# Fitting a nanobody to an XRE family regulator

This site on an XRE family transcriptional regulator from Sphingobacterium mixes helical leucines and isoleucines with charged side chains and a polar loop. A binder has to cover the nonpolar groups without stranding the charges beside them. Every binding effect described here is a prediction drawn from modeled structures, and nothing was measured.

Target: MNEKHDKKTDINLKKLEDALKNIKARFQSNEIKHMKEIATPSFYVNGLYKAMSMGYNTFITRFEHPEELTLKDILKLADISNTDADLIFKIAIENAKKEHEKYDISHLTEK

Starting nanobody: QVQLVESGGGLVQPGRSLRLSCAASGYTFGFGFKAWYRQAPGKQRELVASIISDGLISYADSVKGRFTISRDNGKNTVYLQMNSLKPEDTAVYYCNVGLNDYWGQGTQVTVSS

The predicted pose of the binder on its target:
Amino acid sequence: MNEKHDKKTDINLKKLEDALKNIKARFQSNEIKHMKEIATPSFYVNGLYKAMSMGYNTFITRFEHPEELTLKDILKLADISNTDADLIFKIAIENAKKEHEKYDISHLTEK
Amino acid sequence: QVQLVESGGGLVQPGRSLRLSCAASGYTFGFGFKAWYRQAPGKQRELVASIISDGLISYADSVKGRFTISRDNGKNTVYLQMNSLKPEDTAVYYCNVGLNDYWGQGTQVTVSS
């Protein structure tokens, strides 16, 4: 039953470690251009969404639509991957700005 | 500038308990990876227990039910409670944080009659 979340041991810890180290390296080398790249099989999605304390669908949605990522989500990713959070924020903000620029805000600026 | 200091090791008889502590400085735990590894003479270093995120914990099969990992983020410390110790638990125990980026110096645990 629902014992405690800290009894969950069905993830492959070695694959998670490798995925998190890979995430760090790719942010440091500026290889990640969109947060959705983290939500792919090459990064061990099954372990990652659990390490992010998310359901699978929430994980996929937020990384495909980074404007939905919270500041806490980004800080948690930085913590678990031991990555400079500023590198992650930079990408997430760039992704969110592109989506935001699609909105017509001319009605807000004509007053 | 990250420093990890393990403590709590020693010589104990089989069936007894020890509690290891690892205090970190220069590194803030948060949701980060914290783990205990051990290495017996002539063997590869092996993961004993890990804790990450909001309490996602993993144990080696050989220690499940006997060992408990815990953390106190306010004290920047991770613990390993080792109960029902066996001679095969004899090893140097290492604290690890930051996904193997930072290691302590190790603390010896010896279980013998």
């Amino acid at each position: 039953m629902n014992e405690k979340h800290d009894k969950k041991t069905d993830i492959n810890l070695k694959k998670l470690e490798d995925a998190l180290k890979n995430i760090k390296a790719r942010f440091q080398s500026n290889e990640i251009k969109h947060m959705k790249e983290i939500a792919t099989p090459s990064f061990y999605v099954n372990g990652l969404y659990k390490a992010m304390s998310m359901g699978y669908n929430t994980f996929i949605t937020r990384f495909e639509h980074p404007e939905e990522l919270t500041l806490k989500d980004i800080l948690k990713l930085a913590d678990i991957s031991n990555t400079d959070a500023d590198l992650i924020f930079k990408i997430a903000i760039e992704n969110a700005k592109k989506e935001h620029e699609k909105y017509d805000i001319s009605h807000l600026t004509e007053k | 500038q990250v420093q990890l200091v393990e403590s709590g090791g020693g010589l104990v008889q089989p069936g007894r308990s020890l509690r290891l502590s690892c205090a970190a400085s220069g590194y803030t735990f948060g949701f980060g990876f914290k783990a205990w590894y051990r290495q017996a003479p002539g063997k590869q270093r092996e993961l004993v227990a890990s804790i990450i995120s909001d309490g996602l914990i993993s144990y080696a099969d050989s220690v499940k039910g006997r060992f408990t990992i815990s953390r106190d983020n306010g004290k920047n410390t991770v613990y390993l409670q080792m109960n029902s110790l066996k001679p095969e638990d004899t090893a140097v125990y290492y604290c690890n944080v930051g996904l193997n980026d930072y290691w302590g110096q190790g603390t010896q645990v010896t279980v013998s009659s």

Numbering runs sequentially along each chain, without an antibody scheme. Edited residues belong to the nanobody, and target residues are marked as such. Each step modified the baseline, the best design up to that point.

## Step 1: L56R

L56 in CDR2 rested against target I11. With arginine there, the design underperformed in silico and had no reliable pose. A charge may have been a poor replacement for this nonpolar contact.

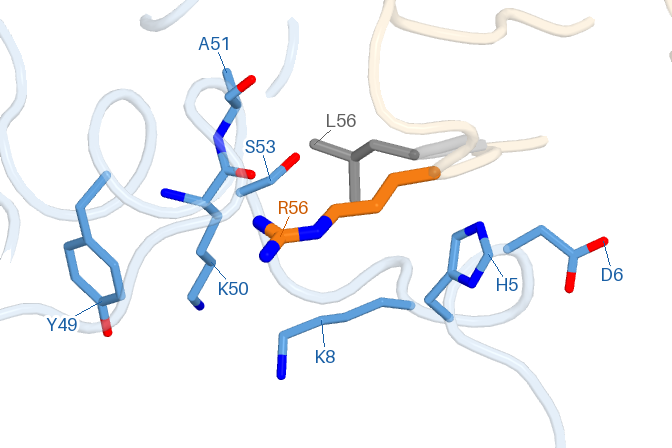
L56R overlaid on the earlier pose near target D6, K8 and K50, with the old side chain gray, the new one orange and target residues blue. Only one of the repeated predictions is pictured each time, with dashes for its possible hydrogen bonds; the description keeps to bonds found in a majority of the models.

## Step 2: F29N and S53F

F29 in CDR1 had no lasting contact, while S53 in CDR2 hydrogen-bonded to the target's A51 backbone and S53. The pair ranked worse, with no dependable pose. Losing the serine hydroxyl was a plausible cause, though neither edit was tested alone.

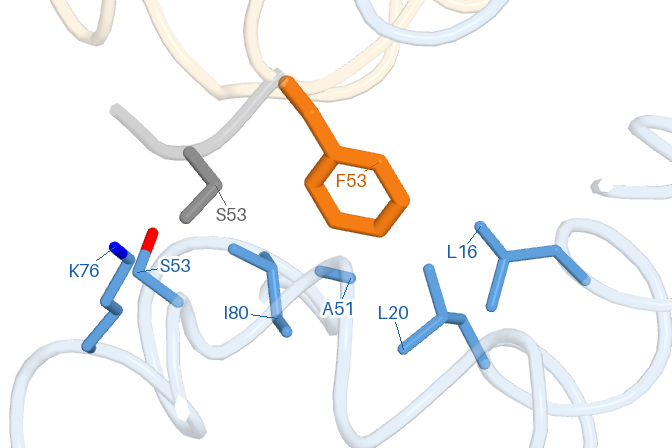
S53F near target A51, S53 and K76.

## Step 3: G98Y and Y102D

In CDR3, the G98 backbone hydrogen-bonded to target N82, and Y102 had no regular partner. Predicted affinity fell. The model settled on no clear pose, leaving the cause open.

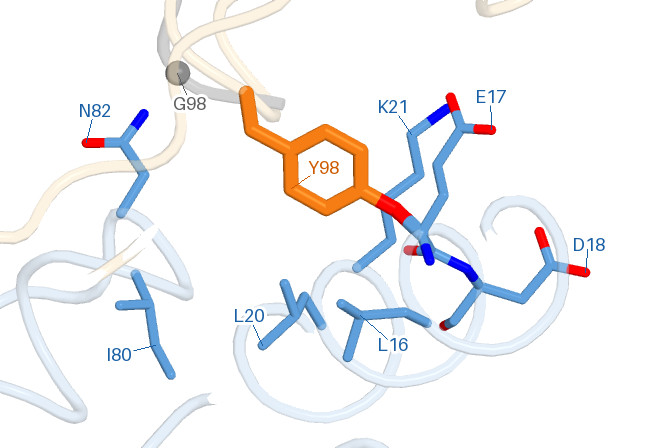
G98Y near target L20, I80 and N82.

## Step 4: D54T and L99I

D54 in CDR2 formed a salt bridge with target K76 and a hydrogen bond with target S53. L99 in CDR3 lay against target E17, L20, K21 and S81. The variant was predicted to bind worse and could not be placed reliably. Either the lost charge or isoleucine's different branching could have been responsible.

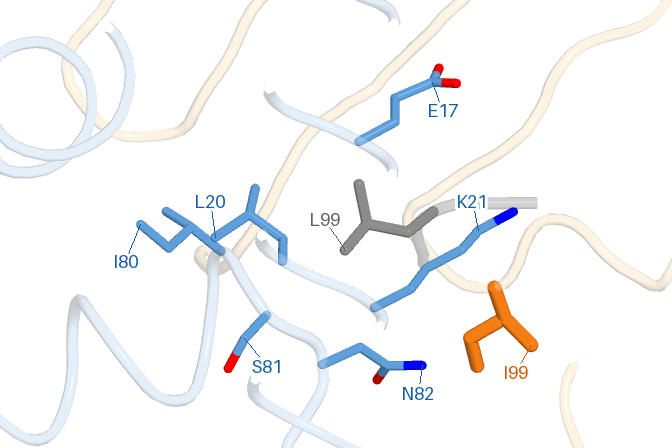
L99I overlaid on the earlier pose near target E17, L20 and K21.

## Step 5: Y27R and Y102N

Y27 in CDR1 only grazed target N82, and Y102 made no consistent contact. The design ranked worse and its pose was uncertain. Such sparse contacts did not explain the loss.

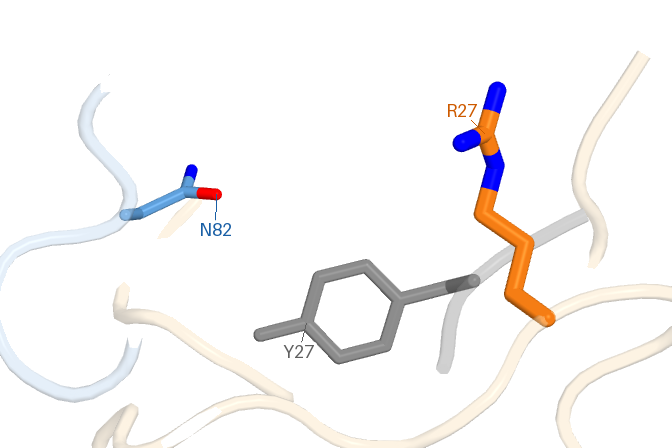
Y27R overlaid on the earlier pose near target N82.

## Step 6: Y27G and G55D

Y27 brushed target N82, as G55 in CDR2 did target H5. These edits were predicted to diminish binding, and no firm pose emerged. Adding or removing glycine may have changed the shapes the loops could adopt.

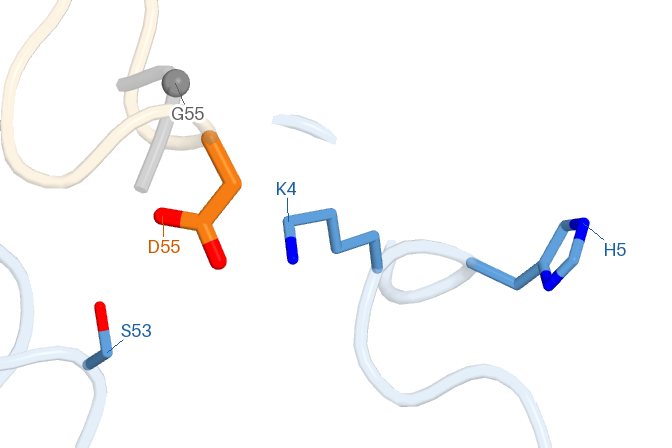
G55D near target K4, H5 and S53.

## Step 7: F33N

F33 in CDR1 sat against target L13 and E17. The variant ranked about the same, and the baseline was kept. N33 just reached target D79, and framework Y37 lost its hydrogen bond to target E17. A new contact between L56 and target A51 may have compensated.

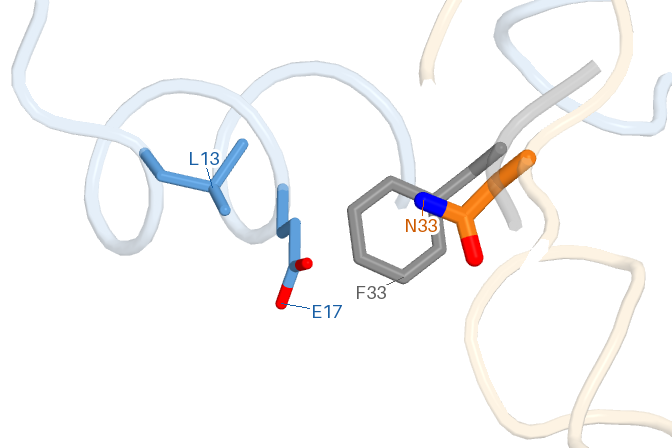
F33N near target L13 and E17.

## Step 8: G32H

G32 in CDR1 lightly touched target D79 and I80. With histidine, predicted affinity fell and the pose was unresolved. There may have been too little room for a ring.

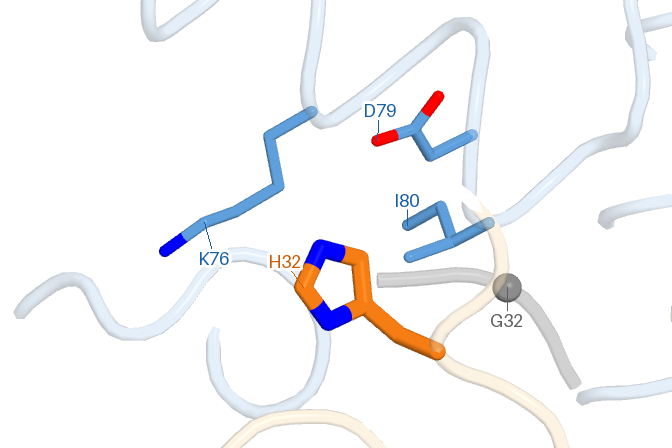
G32H near target K76, D79 and I80.

## Step 9: F31W

F31 in CDR1 leaned on target K76 and D79, its backbone hydrogen-bonding to the latter. Tryptophan outperformed it in silico, giving a new baseline.

W31 lost that hydrogen bond but spread across target K72, L75, K76 and D79. The larger ring probably covered more of the leucine and the lysines' hydrocarbon stems. Elsewhere, G55 gained a backbone hydrogen bond to target K7, while L56 left target I11.

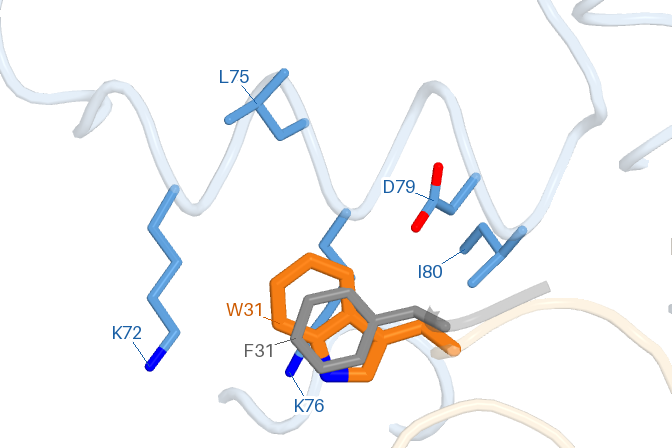
F31W near target K72, L75, K76 and D79.

## Step 10: G32A and L56I

G32 still skimmed target D79 and I80, and L56 now lay against target T9 and K50. The pair ranked far better and was carried forward.

A32 made the same light contacts, and I56 kept only target T9. Nearby, I52 met target A51 and S58 met target I11, although other CDR2 contacts were lost. The contacts did not account for so large a gain; both edits may have favored suitable loop shapes.

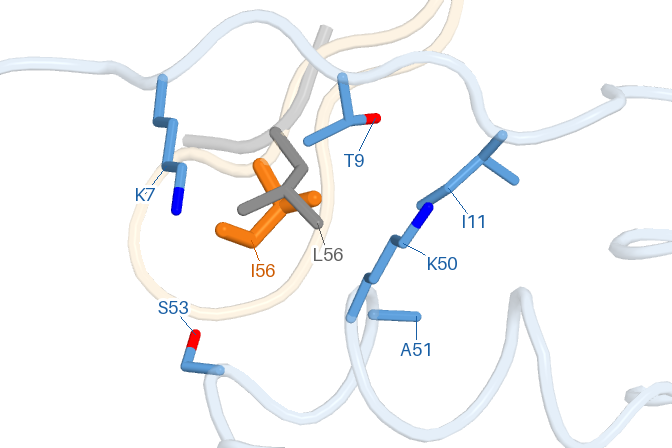
L56I near target T9, I11 and K50.

## Step 11: D54E, G98K and L99F

D54 paired with target K76, the G98 backbone bonded to target N82, and L99 rested on target L20 and K21. Predicted affinity fell sharply.

E54 kept the salt bridge and K98 engaged target N82, but the pose shifted. F99 lay on target E17 and L20, while Y37 lost E17 and F33 lost L20. The new ring may have displaced both.

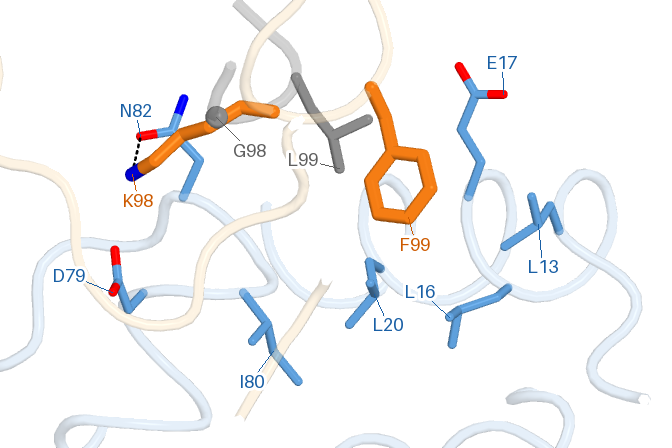
L99F and G98K near target E17, L20 and N82.

## Step 12: G98K and L99F

This time D54 was left intact, and only G98, at target N82, and L99, on target L20 and K21, changed. The design was predicted to bind far worse. The pose again shifted, with the same losses at Y37 and F33, so the damage did not require D54E.

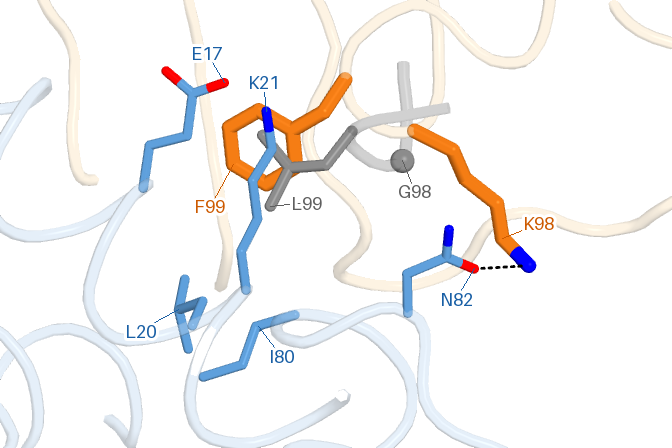
L99F and G98K near target E17, L20, K21 and N82.

## Step 13: D54E and L99F

Here G98 stayed, and the edits replaced D54, the partner of target K76, and L99, on target L20 and K21. The variant ranked far worse. The salt bridge survived, but F99 again took target E17 and L20 as Y37 and F33 lost them, pointing to the shared edit.

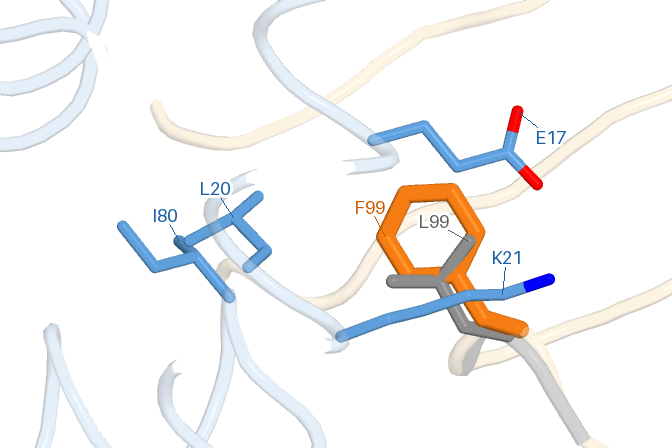
L99F near target E17, L20, K21 and I80.

## Step 14: I52V, I57T and L99F

In CDR2, I52 contacted target A51 and I80, and the I57 backbone bonded to target K7 and T9. L99 covered target L20 and K21. The design underperformed badly in silico, without a credible pose. Trimming the isoleucines may have cost packing, but L99F obscured their effect.

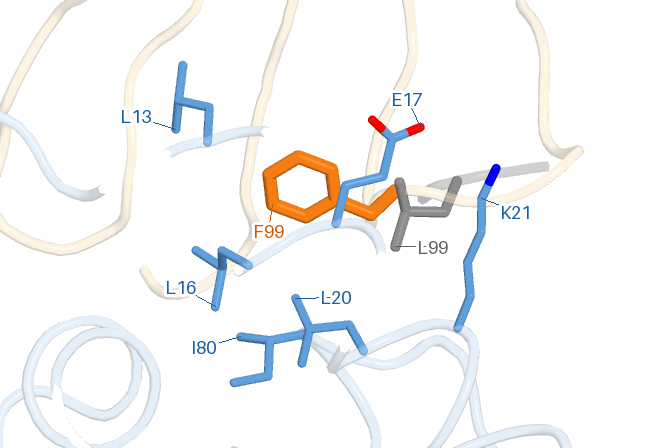
L99F near target L16, E17, L20 and K21.

## Step 15: Y27Q, W31I and I52W

Y27 grazed target D79 and N82, W31 spanned target K72, L75, K76 and D79, and I52 met target A51 and I80. Predicted affinity fell steeply, and no trustworthy pose remained. Isoleucine probably could not cover the ring's footprint, and W52 may have crowded its site.

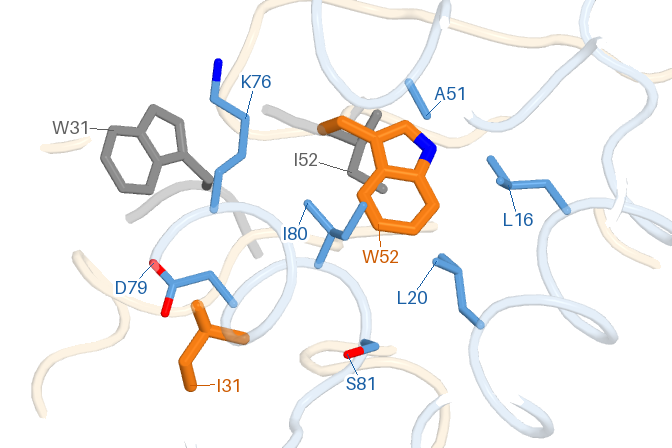
W31I and I52W overlaid on the earlier pose near target A51, K76, D79 and I80.

## Step 16: Y27R, F33I and S58G

Y27 was barely engaged, and F33 rested on target L20. S58 in CDR2 hydrogen-bonded to target T9 and contacted target I11 and L13. The combination ranked far worse.

R27 found no stable partner, I33 moved to target I80, and G58 only brushed target L13. I57 also lost a hydrogen bond to target T9, suggesting that a looser hold on the target's loop contributed.

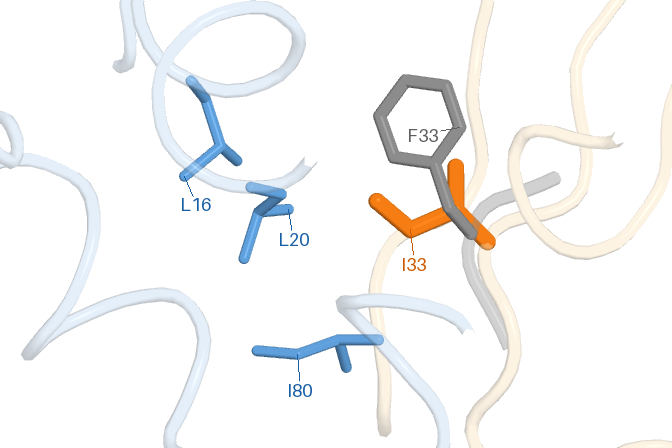
F33I near target L16, L20 and I80.

## Step 17: L99F

L99, against target L20 and K21, was now changed alone. The edit was predicted to diminish binding greatly and left no convincing pose. It was therefore sufficient for a large loss, probably because a rigid ring fitted poorly where leucine had sat.

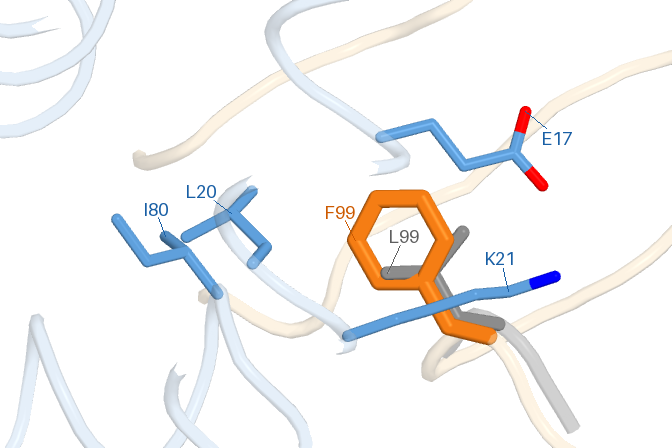
L99F alone near target E17, L20 and K21.

## Step 18: F33W and G98K

F33 touched target L20, and the G98 backbone bonded to target N82. Predicted affinity rose, and this design became the baseline.

W33 covered both target E17 and L20. K98 retained the backbone bond and added packing against target N82, while L99 regained target S81. Either edit could have supplied the gain, but lysine was evidently acceptable in this setting.

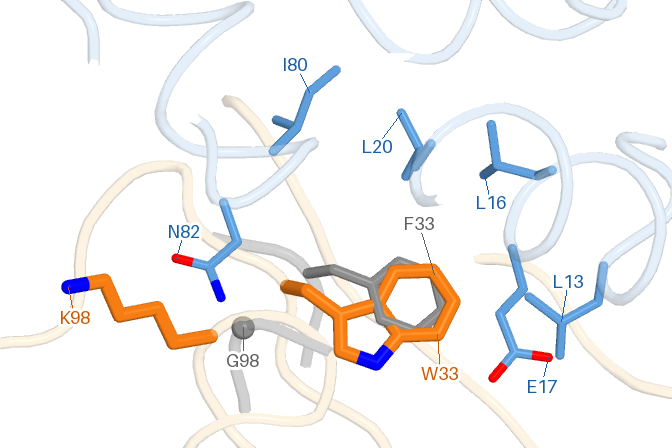
F33W and G98K near target E17, L20 and N82.

## Step 19: S50F, Y59E and D101E

In CDR2, S50 scarcely reached target L13, and Y59 lay against target K8. D101 in CDR3 hydrogen-bonded to target N82. The variant was predicted to bind better and was kept.

F50 covered target I11, L13 and L16, and E59 formed a salt bridge with target K8. E101 preserved the bond to target N82, though K98 lost its backbone bond there. Nonpolar burial and charge pairing were both plausible contributors, and their effects were not separated.

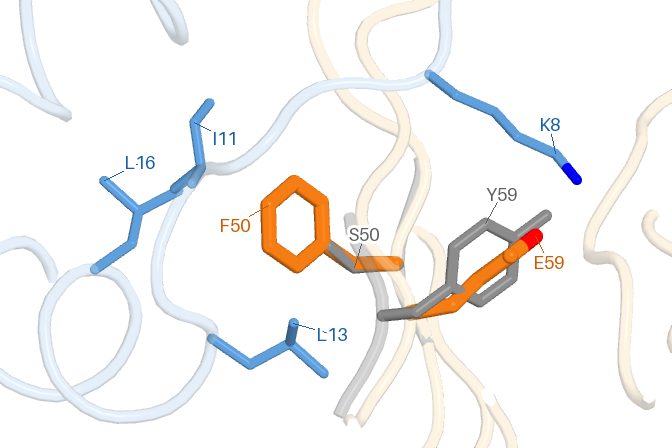
S50F and Y59E near target K8, I11, L13 and L16.

## The resulting design

The best design carried F31W, G32A, F33W, S50F, L56I, Y59E, G98K and D101E. It ranked far better than the starting nanobody, with a confidently modeled interface.

Final nanobody: QVQLVESGGGLVQPGRSLRLSCAASGYTFGWAWKAWYRQAPGKQRELVAFIISDGIISEADSVKGRFTISRDNGKNTVYLQMNSLKPEDTAVYYCNVKLNEYWGQGTQVTVSS

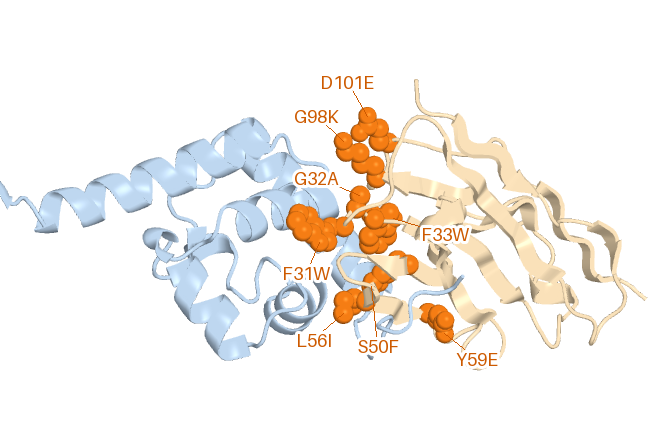
The final complex, with the target pale blue, the nanobody pale orange and the changed side chains as orange spheres.

## What this target wants

The predictions favored large aromatics at particular places on the helices: W31 across target K72, L75, K76 and D79, W33 over target E17 and L20, and F50 on target I11, L13 and L16. Of these, only W31 was tested alone. Position 99, against target L20 and K21, favored leucine, and the best design kept a small residue at 32 and isoleucines at 52 and 56.

Polar contacts framed this packing. Acidic residues at 54 and 59 paired with target K76 and K8, Y37 bonded to target E17, and K98 and E101 met target N82. The nanobody's S53 bonded to the backbone of target A51, while G55, I57 and S58 held the target's loop at K7, T9 and I11.

The predictions argued most clearly against phenylalanine at 99, histidine at 32 and arginine at 56. Bulk at 52 or 53 and loss of the acid at 54 or the serine at 58 were also disfavored, though only in combination with other edits.